The starting design is a 123-residue nanobody (VHH) set against the helices of the ZHER2 Affibody, an engineered protein built on a domain from Staphylococcus aureus.

Target sequence: MGSSHHHHHHLQVDNKFNKEMRNAYWEIALLPNLNNQQKRAFIRSLYDDPSQSANLLAEAKKLNDAQAPK

Starting nanobody: AVQLQASGGGFVQPGGSLRLSCAASGFKSSEEVIGWFRQAPGKEREFVSAIEWDDDDTYYADSVKGRFTISRDNSKNTVYLQMNSLRAEDTATYYCAASDRFDLFLREEELYWGQGTQVTVSS

This is the structural model for those sequences.
Amino acid sequence: MGSSHHHHHHLQVDNKFNKEMRNAYWEIALLPNLNNQQKRAFIRSLYDDPSQSANLLAEAKKLNDAQAPK
Amino acid sequence: AVQLQASGGGFVQPGGSLRLSCAASGFKSSEEVIGWFRQAPGKEREFVSAIEWDDDDTYYADSVKGRFTISRDNSKNTVYLQMNSLRAEDTATYYCAASDRFDLFLREEELYWGQGTQVTVSS
Repeated sequence: MGSSHHHHHHLQVDNKFNKEMRNAYWEIALLPNLNNQQKRAFIRSLYDDPSQSANLLAEAKKLNDAQAPK
Repeated sequence: AVQLQASGGGFVQPGGSLRLSCAASGFKSSEEVIGWFRQAPGKEREFVSAIEWDDDDTYYADSVKGRFTISRDNSKNTVYLQMNSLRAEDTATYYCAASDRFDLFLREEELYWGQGTQVTVSS
């Protein structure tokens, strides 16, 4: 089942995530007022530039708060 | 993401319980997250719960927190999802997958998801 499912070079970044980046990932993934596309966009940005993890989390939380039900 | 075999679904009354199992053939220790997802007809696939391979940290969507519990048995390469206090809105096909965190979310649309297990909660 499945042809190619382990691209070690593509996964190297994930194996090197420090605690701060891992925390940012899960905080974004669990935000209740973002849809899947929004979560994916922030998580992709975190993958593309892990040094921005704190800024990305802050932006995701800001959008989440803006989309909260009133 | 590695496609895994989910089982344990069925019909249950509101307030009831089910335990789903996720067994892997060829599961590798390099996988960092094992997660449960669900999809009801006409809706997006929704993250349900995950467990980290390294430290057994667990995560839950707000909609299931306090009612569902994820656990694993490393000796059998099996992850369980105990579902209590089931509601009609929990009705869905449940899928499990193992991969690093980014493949589960970044490549979800490109992945072939195998068969899942149907959970139906009806009065």

Residues are numbered sequentially along each chain, not by an antibody scheme. The binder's V33, F47, A50 and Y59 gather around target W26, while binder E52 pairs with target R22. The CDR3 loop covers a patch that includes target Y25, A29, I43 and Y47, and its E108 and E109 form salt bridges with target R40. Every structure and every change in binding described here is computed, and none has been checked by experiment.

Trial 1 makes two mutations in the binder: I34→M, at a CDR1 position with no lasting target contact, and R101→L, in CDR3, where the arginine lies against target R22, Y25 and W26. Would I regret ordering this pair?

Result: No, predicted binding improves, and this design becomes the current lead. The pose shifts, but L101 keeps the same neighbours and the backbone hydrogen bond to target Y25. Removing a positive charge beside target R22 plausibly helps, though the two mutations are not tested separately.

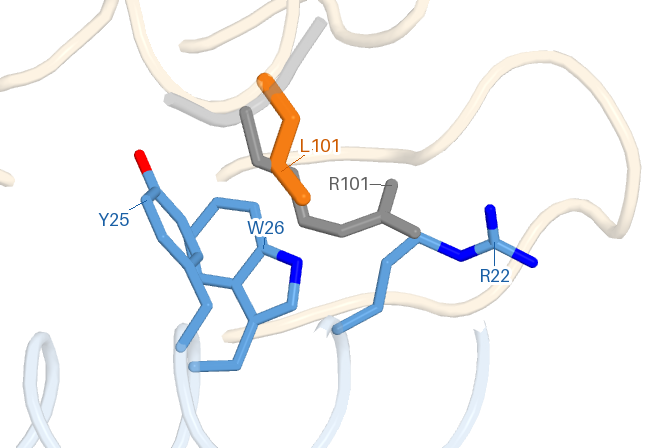
R101→L beside target R22, Y25 and W26, with the old side chain gray, the new one orange and target residues blue. Each close-up shows one of several predicted models, with close polar atoms joined by dashes; the text follows the consensus of the predictions, so the two can differ.

Trial 2 makes D54→Q in CDR2, where the aspartate has no consistent partner on the target. How does this affect the bound state?

Result: Its predicted stability is about the same, so the mutation is not kept. Q54 also stays clear of the target, which may explain the indifference. Elsewhere, binder F102 picks up a contact with target F17.

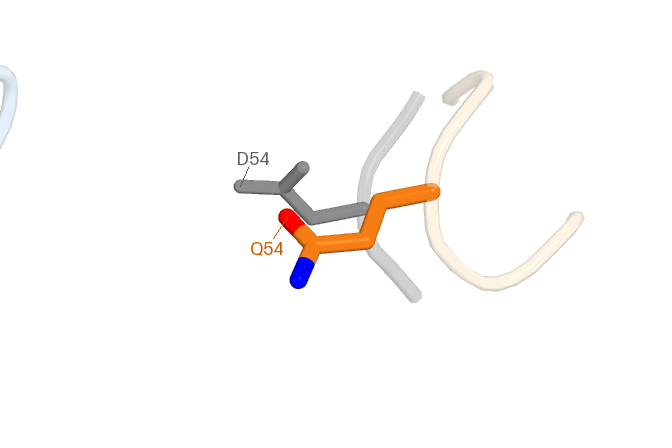
D54→Q, with no target residue near enough to draw.

Trial 3 tries L104→H in CDR3, where the leucine only grazes target Y25 and W26. Better binder, worse binder or equivalent?

Result: A far worse binder is predicted, and the current lead stands. The variant cannot be placed reliably, so its contacts are unknown. A polar ring may be a poor neighbour for these aromatic side chains.

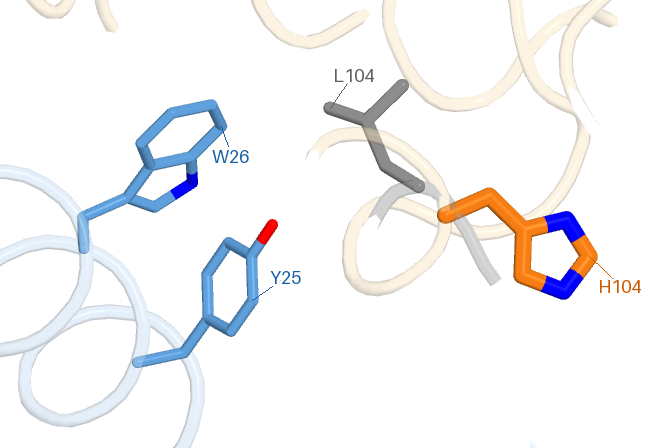
L104→H near target Y25 and W26.

Trial 4 makes L104→T, replacing the same leucine at the edge of target Y25 and W26. Is this a mutation I would regret?

Result: Probably; computed binding is much weaker, again without a trustworthy pose. Histidine and threonine differ in shape but are both more polar than leucine, which suggests that this position needs hydrophobic bulk despite its light contact.

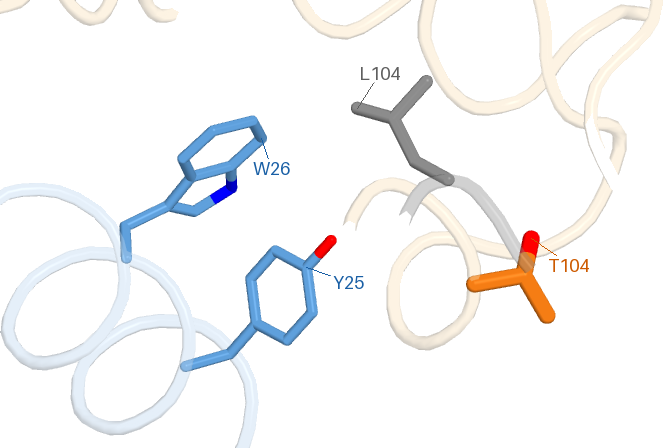
L104→T laid onto the earlier design's pose, with target Y25 and W26.

Trial 5 adds a hydroxyl with F102→Y in CDR3. In the current lead, the phenylalanine rests on target Y47. What happens to the bound state?

Result: It is predicted to be stabilised, and Y102 joins the current lead. The tyrosine still rests on target Y47 and adds a backbone hydrogen bond to it. As the pose adjusts, binder L104 settles onto target W26 and binder L106 leaves target Y47. The gain may come from this reseating of the loop more than from the hydroxyl directly.

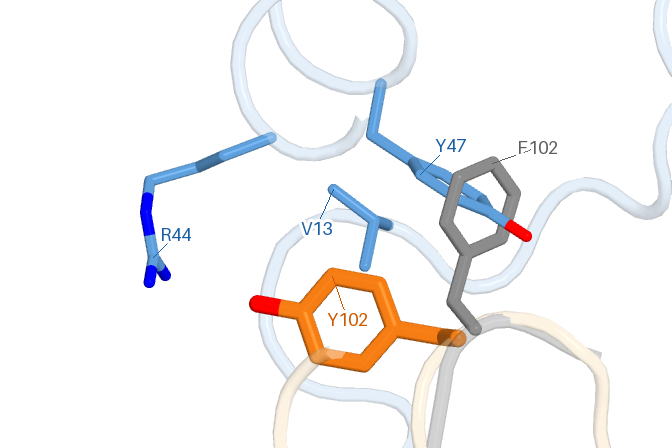
F102→Y with target V13, R44 and Y47, the old binder laid onto the new pose.

Trial 6 reverses a CDR3 charge with D100→R. The aspartate makes no regular contact with the target. Is the binder better, worse or equivalent?

Result: Worse, by prediction, so D100 stays. The arginine finds no stable partner either, and the pose moves. Direct contacts do not explain the loss.

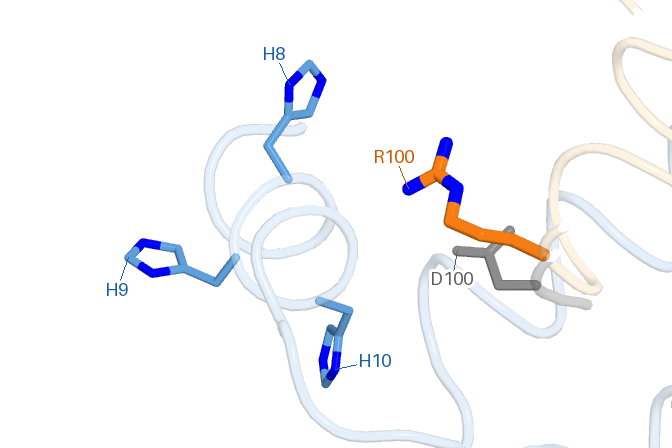
D100→R with target H8, H9 and H10.

Trial 7 makes F105→V in CDR3, where the ring sits against target Y25, W26, A29 and I43. Would I regret ordering it?

Result: Probably; predicted binding falls sharply, and the mutation is dropped. No dependable pose emerges. A short, β-branched valine likely cannot reach across the hydrophobic patch that the ring covers.

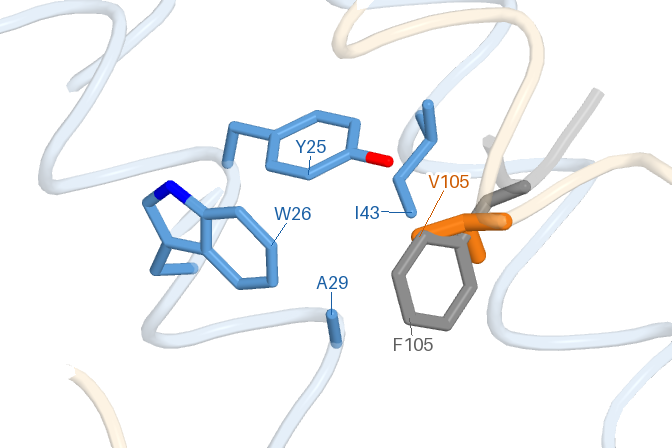
F105→V among target Y25, W26, A29 and I43.

Trial 8 puts F105→L on that same patch of target Y25, W26, A29 and I43. How would you characterise the impact on the bound state?

Result: The modelled bound state is about as stable as before, and the current lead keeps F105. Leucine holds on to target Y25 and A29, gives up W26 and I43, and makes a backbone hydrogen bond to R40. An aromatic ring seems dispensable here if the replacement has suitable reach and shape.

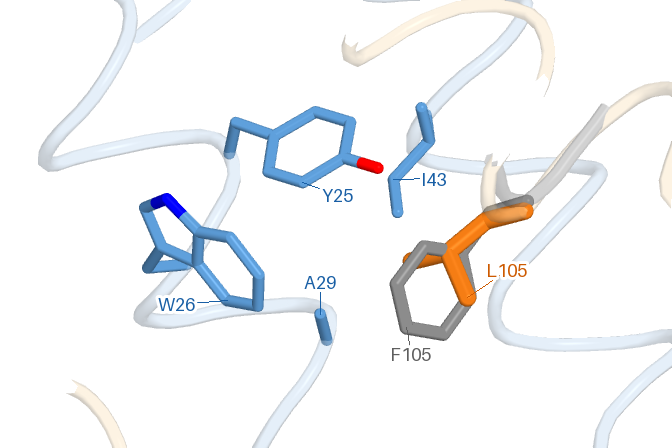
F105→L among target Y25, W26, A29 and I43.

Trial 9 introduces S29→D in CDR1, where the serine just brushes target K16. Better, worse or equivalent?

Result: Equivalent in the prediction, and not carried forward. The aspartate also only brushes target K16, apparently too loosely for the opposite charges to pay off. Binder L106 regains its contact with target Y47.

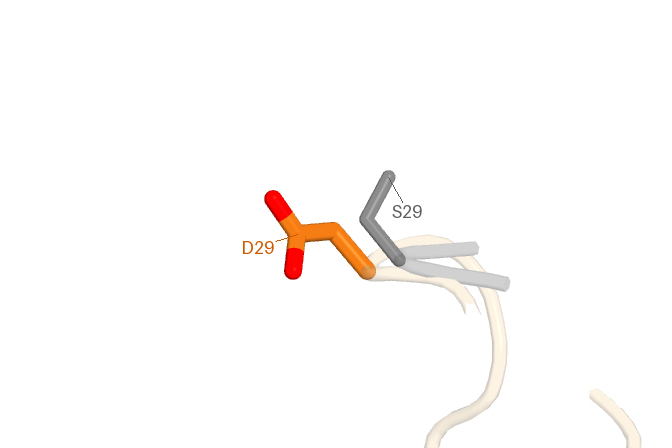
S29→D, with no target residue close enough to show.

Trial 10 makes E52→G in CDR2. The glutamate forms a salt bridge with target R22 and a hydrogen bond to target W26. Is this an order I would regret?

Result: Probably; binding is expected to be far weaker, so E52 stays. Glycine has no side chain to make either interaction, which is the likely cause. The pose also shifts, separating binder D55 from target R22 and binder L104 from target W26.

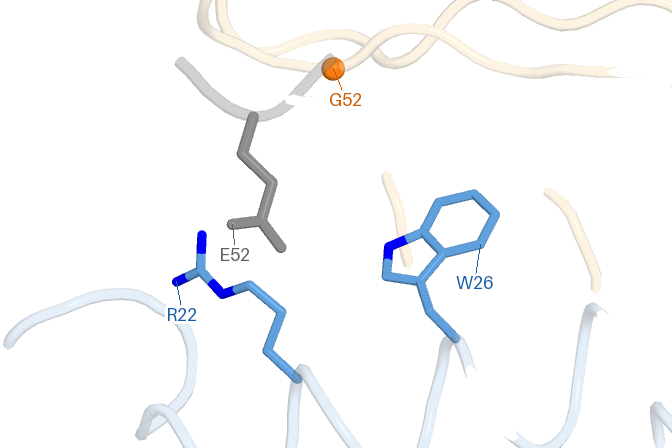
E52→G beside target R22 and W26.

Trial 11 makes L106→E in CDR3, where the leucine lies against target R40, I43 and R44. How does the bound state respond?

Result: It is strongly destabilised in the model, and the current lead is unchanged. The glutamate forms a salt bridge with target R44, but the pose moves and the leucine's packing is lost. Arginines have nonpolar stems as well as charged tips, and covering those stems and target I43 appears to be worth more than the charge pair.

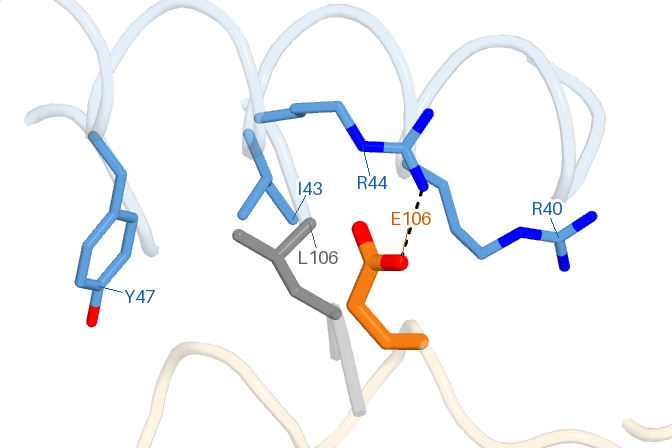
L106→E with target R40, I43, R44 and Y47.

Trial 12 tries D100→Y, replacing the CDR3 aspartate that has no settled target contact. Does this give a better, worse or equivalent binder?

Result: A worse one is predicted, and it is set aside. The tyrosine gains no lasting contact, and in the altered pose binder V33 comes away from target W26. Since arginine also does worse here, the aspartate may help shape the loop, though the contacts do not show this.

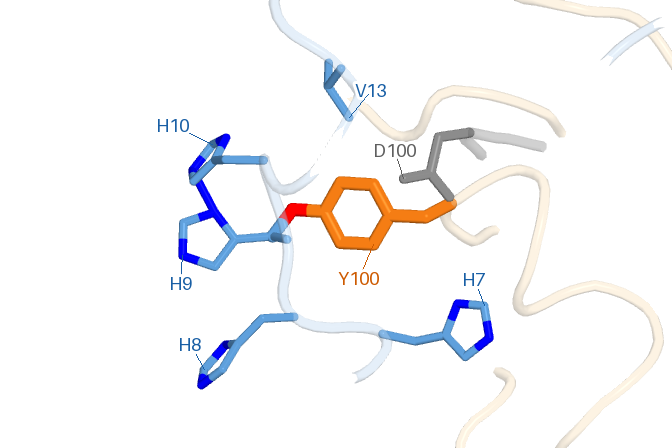
D100→Y with target H7, H8, H9, H10 and V13.

Trial 13 combines D100→Q with Y102→R. The aspartate has no fixed target partner, while the tyrosine holds target Y47 through packing and a backbone hydrogen bond. Would I regret ordering the combination?

Result: Probably; computed binding is far worse, and neither mutation is kept. Q100 stays unengaged, and R102 leaves target Y47 for a backbone hydrogen bond to target R22, bringing like charges together. In the shifted pose, binder D103 and L104 gain hydrogen bonds to target Y25, but binder V33 loses target W26, and binder D55 and L101 lose target R22. Repulsion may contribute, although this trial alone cannot divide the blame.

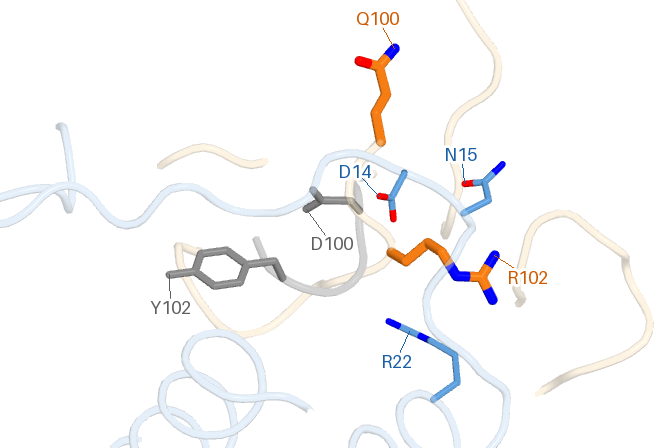
Y102→R and D100→Q with target D14, N15 and R22, the old binder laid onto the new pose.

Trial 14 makes E109→H in CDR3. This glutamate pairs with target R40 in the starting design but has no persistent contact in the current lead. What is the impact on the bound state?

Result: It is predicted to be greatly destabilised, so E109 stays. The histidine does not engage the target, the pose changes, and binder L104 slips off target W26. The contacts leave the size of this loss unexplained.

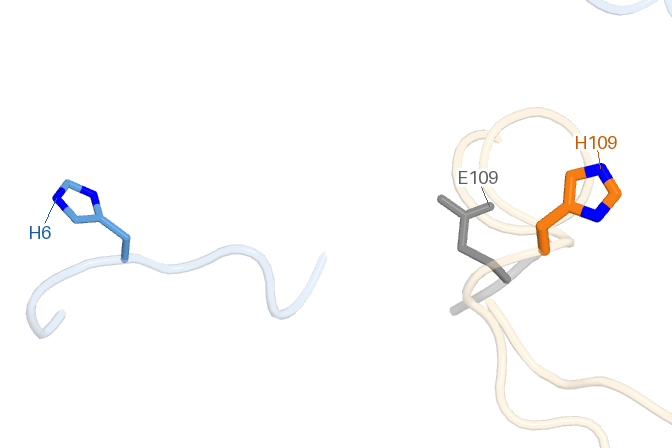
E109→H with target H6.

Trial 15 makes L106→W, enlarging the side chain that meets target R40, I43 and R44. Better binder, worse binder or equivalent?

Result: Worse, as computed, and the leucine is retained. The tryptophan only skims target R40, and the displaced binder loses the hydrogen bond from its framework E44 to target N36. The ring is probably too bulky to sit where leucine does.

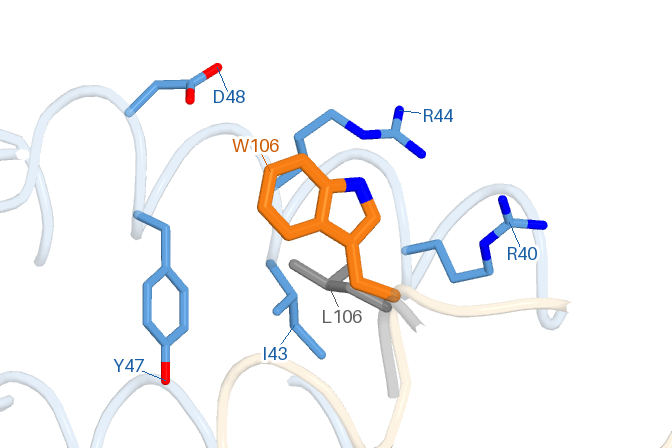
L106→W with target R40, I43, R44, Y47 and D48.

Trial 16 tries E52→Y, replacing the glutamate that bonds to both target R22 and W26. Would I be sorry to have ordered it?

Result: Probably; predicted binding drops steeply, and the current lead stands. The tyrosine lies against both residues and still hydrogen bonds to W26, but cannot form the salt bridge. As the pose shifts, binder D54 and D57 pair with target R22 and binder D103 bonds to target Y25. Meanwhile, binder V33 loses target W26, and binder L101 loses its packing on target R22 and its bond to Y25. Together with the glycine result, this suggests that the negative charge is needed at position 52 itself.

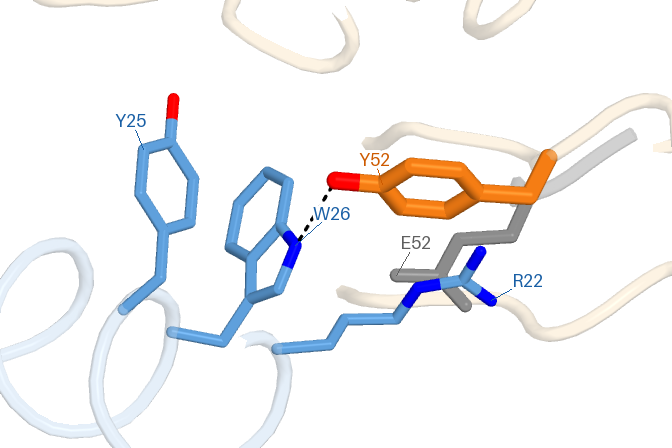
E52→Y beside target R22, Y25 and W26.

Trial 17 pairs F105→M with R107→Q in CDR3. The phenylalanine covers target Y25, W26, A29 and I43, and the arginine has no regular target contact. How is the bound state affected?

Result: It is destabilised in the prediction, and both mutations are dropped. M105 keeps target Y25, A29 and I43, loses W26 and adds a backbone hydrogen bond to R40, which Q107 lightly touches. The pose moves, and binder E32 replaces binder D55 as a partner of target R22. Leucine at 105 also gives up W26 without a clear cost, so that loss alone is an unlikely explanation, and either mutation could be responsible.

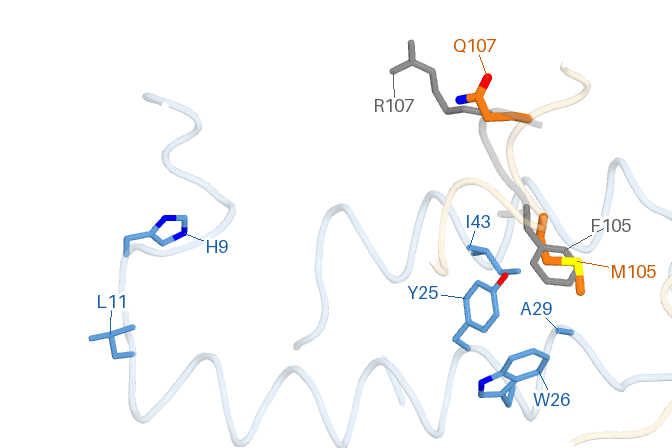
F105→M and R107→Q with target H9, L11, Y25, W26, A29 and I43.

Trial 18 makes L104→W, where the leucine now rests on target W26. Is the binder better, worse or equivalent?

Result: A better binder is predicted, and it becomes the current lead. W104 stays on target W26. With a shift in pose, binder L101 reaches target F17 and binder F105 gains a backbone hydrogen bond to target Y25, while binder E44 loses its bond to target N36. A broad, largely nonpolar ring probably suits this spot, consistent with the losses from the smaller, more polar histidine and threonine.

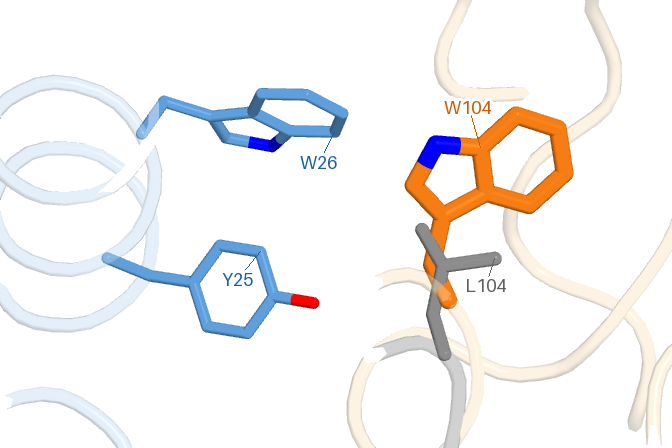
L104→W beside target Y25 and W26.

Trial 19 makes Y102→R on its own, replacing the tyrosine that leans on target Y47 and makes a backbone hydrogen bond to it. Is this something I would regret ordering?

Result: Probably; modelled binding is far weaker, so Y102 stays. The arginine abandons target Y47 and lies against the like-charged target R22, while binder L101 loses target F17. Lost packing and repulsion are the likely causes, and this mutation may be enough to account for trial 13.

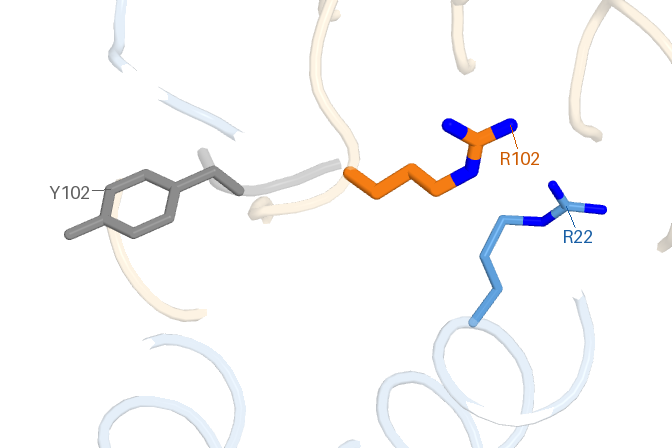
Y102→R with target R22, the old binder laid onto the new pose.

The best design overall comes from trial 18 and carries I34→M, R101→L, F102→Y and L104→W. It is predicted to bind far better than the starting design, with moderate confidence in the modelled interface.

Final nanobody: AVQLQASGGGFVQPGGSLRLSCAASGFKSSEEVMGWFRQAPGKEREFVSAIEWDDDDTYYADSVKGRFTISRDNSKNTVYLQMNSLRAEDTATYYCAASDLYDWFLREEELYWGQGTQVTVSS

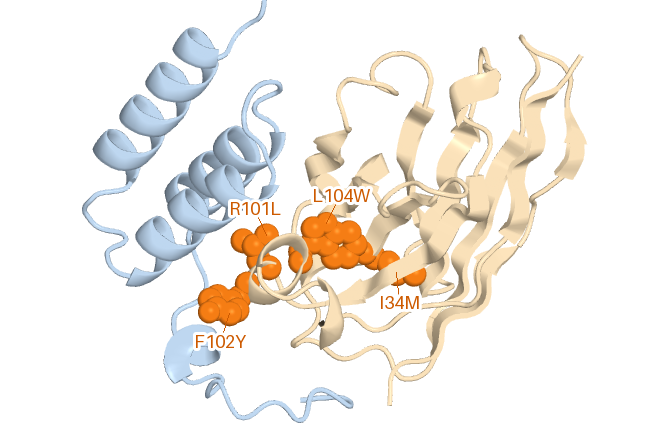
The whole final complex, with the target pale blue, the binder pale orange and side chains that differ from the start as orange spheres.

The predictions favor a binder that covers the target's Y25, W26, A29, L30 and I43 with hydrophobic side chains and meets the surrounding positive charges with acidic ones. Binder V33, F47, A50 and Y59 surround target W26. In CDR3, the preferred residues are leucine at 101 (tested only together with M34), tyrosine at 102 against target Y47, tryptophan at 104 against target W26, phenylalanine or leucine at 105, and leucine at 106 against target R40 and I43. Among the binder's acids, E52 links target R22 and W26, D55 pairs with target K19 and R22, D57 with target K19, and E108 with target R40.

The predictions disfavor arginine at binder position 102, histidine or threonine at 104, a side chain as short as valine at 105, a charged or very bulky one at 106, and loss of the glutamate at 52. They also favor leaving binder D100 and E109 in place, even though neither holds the target directly in the final design.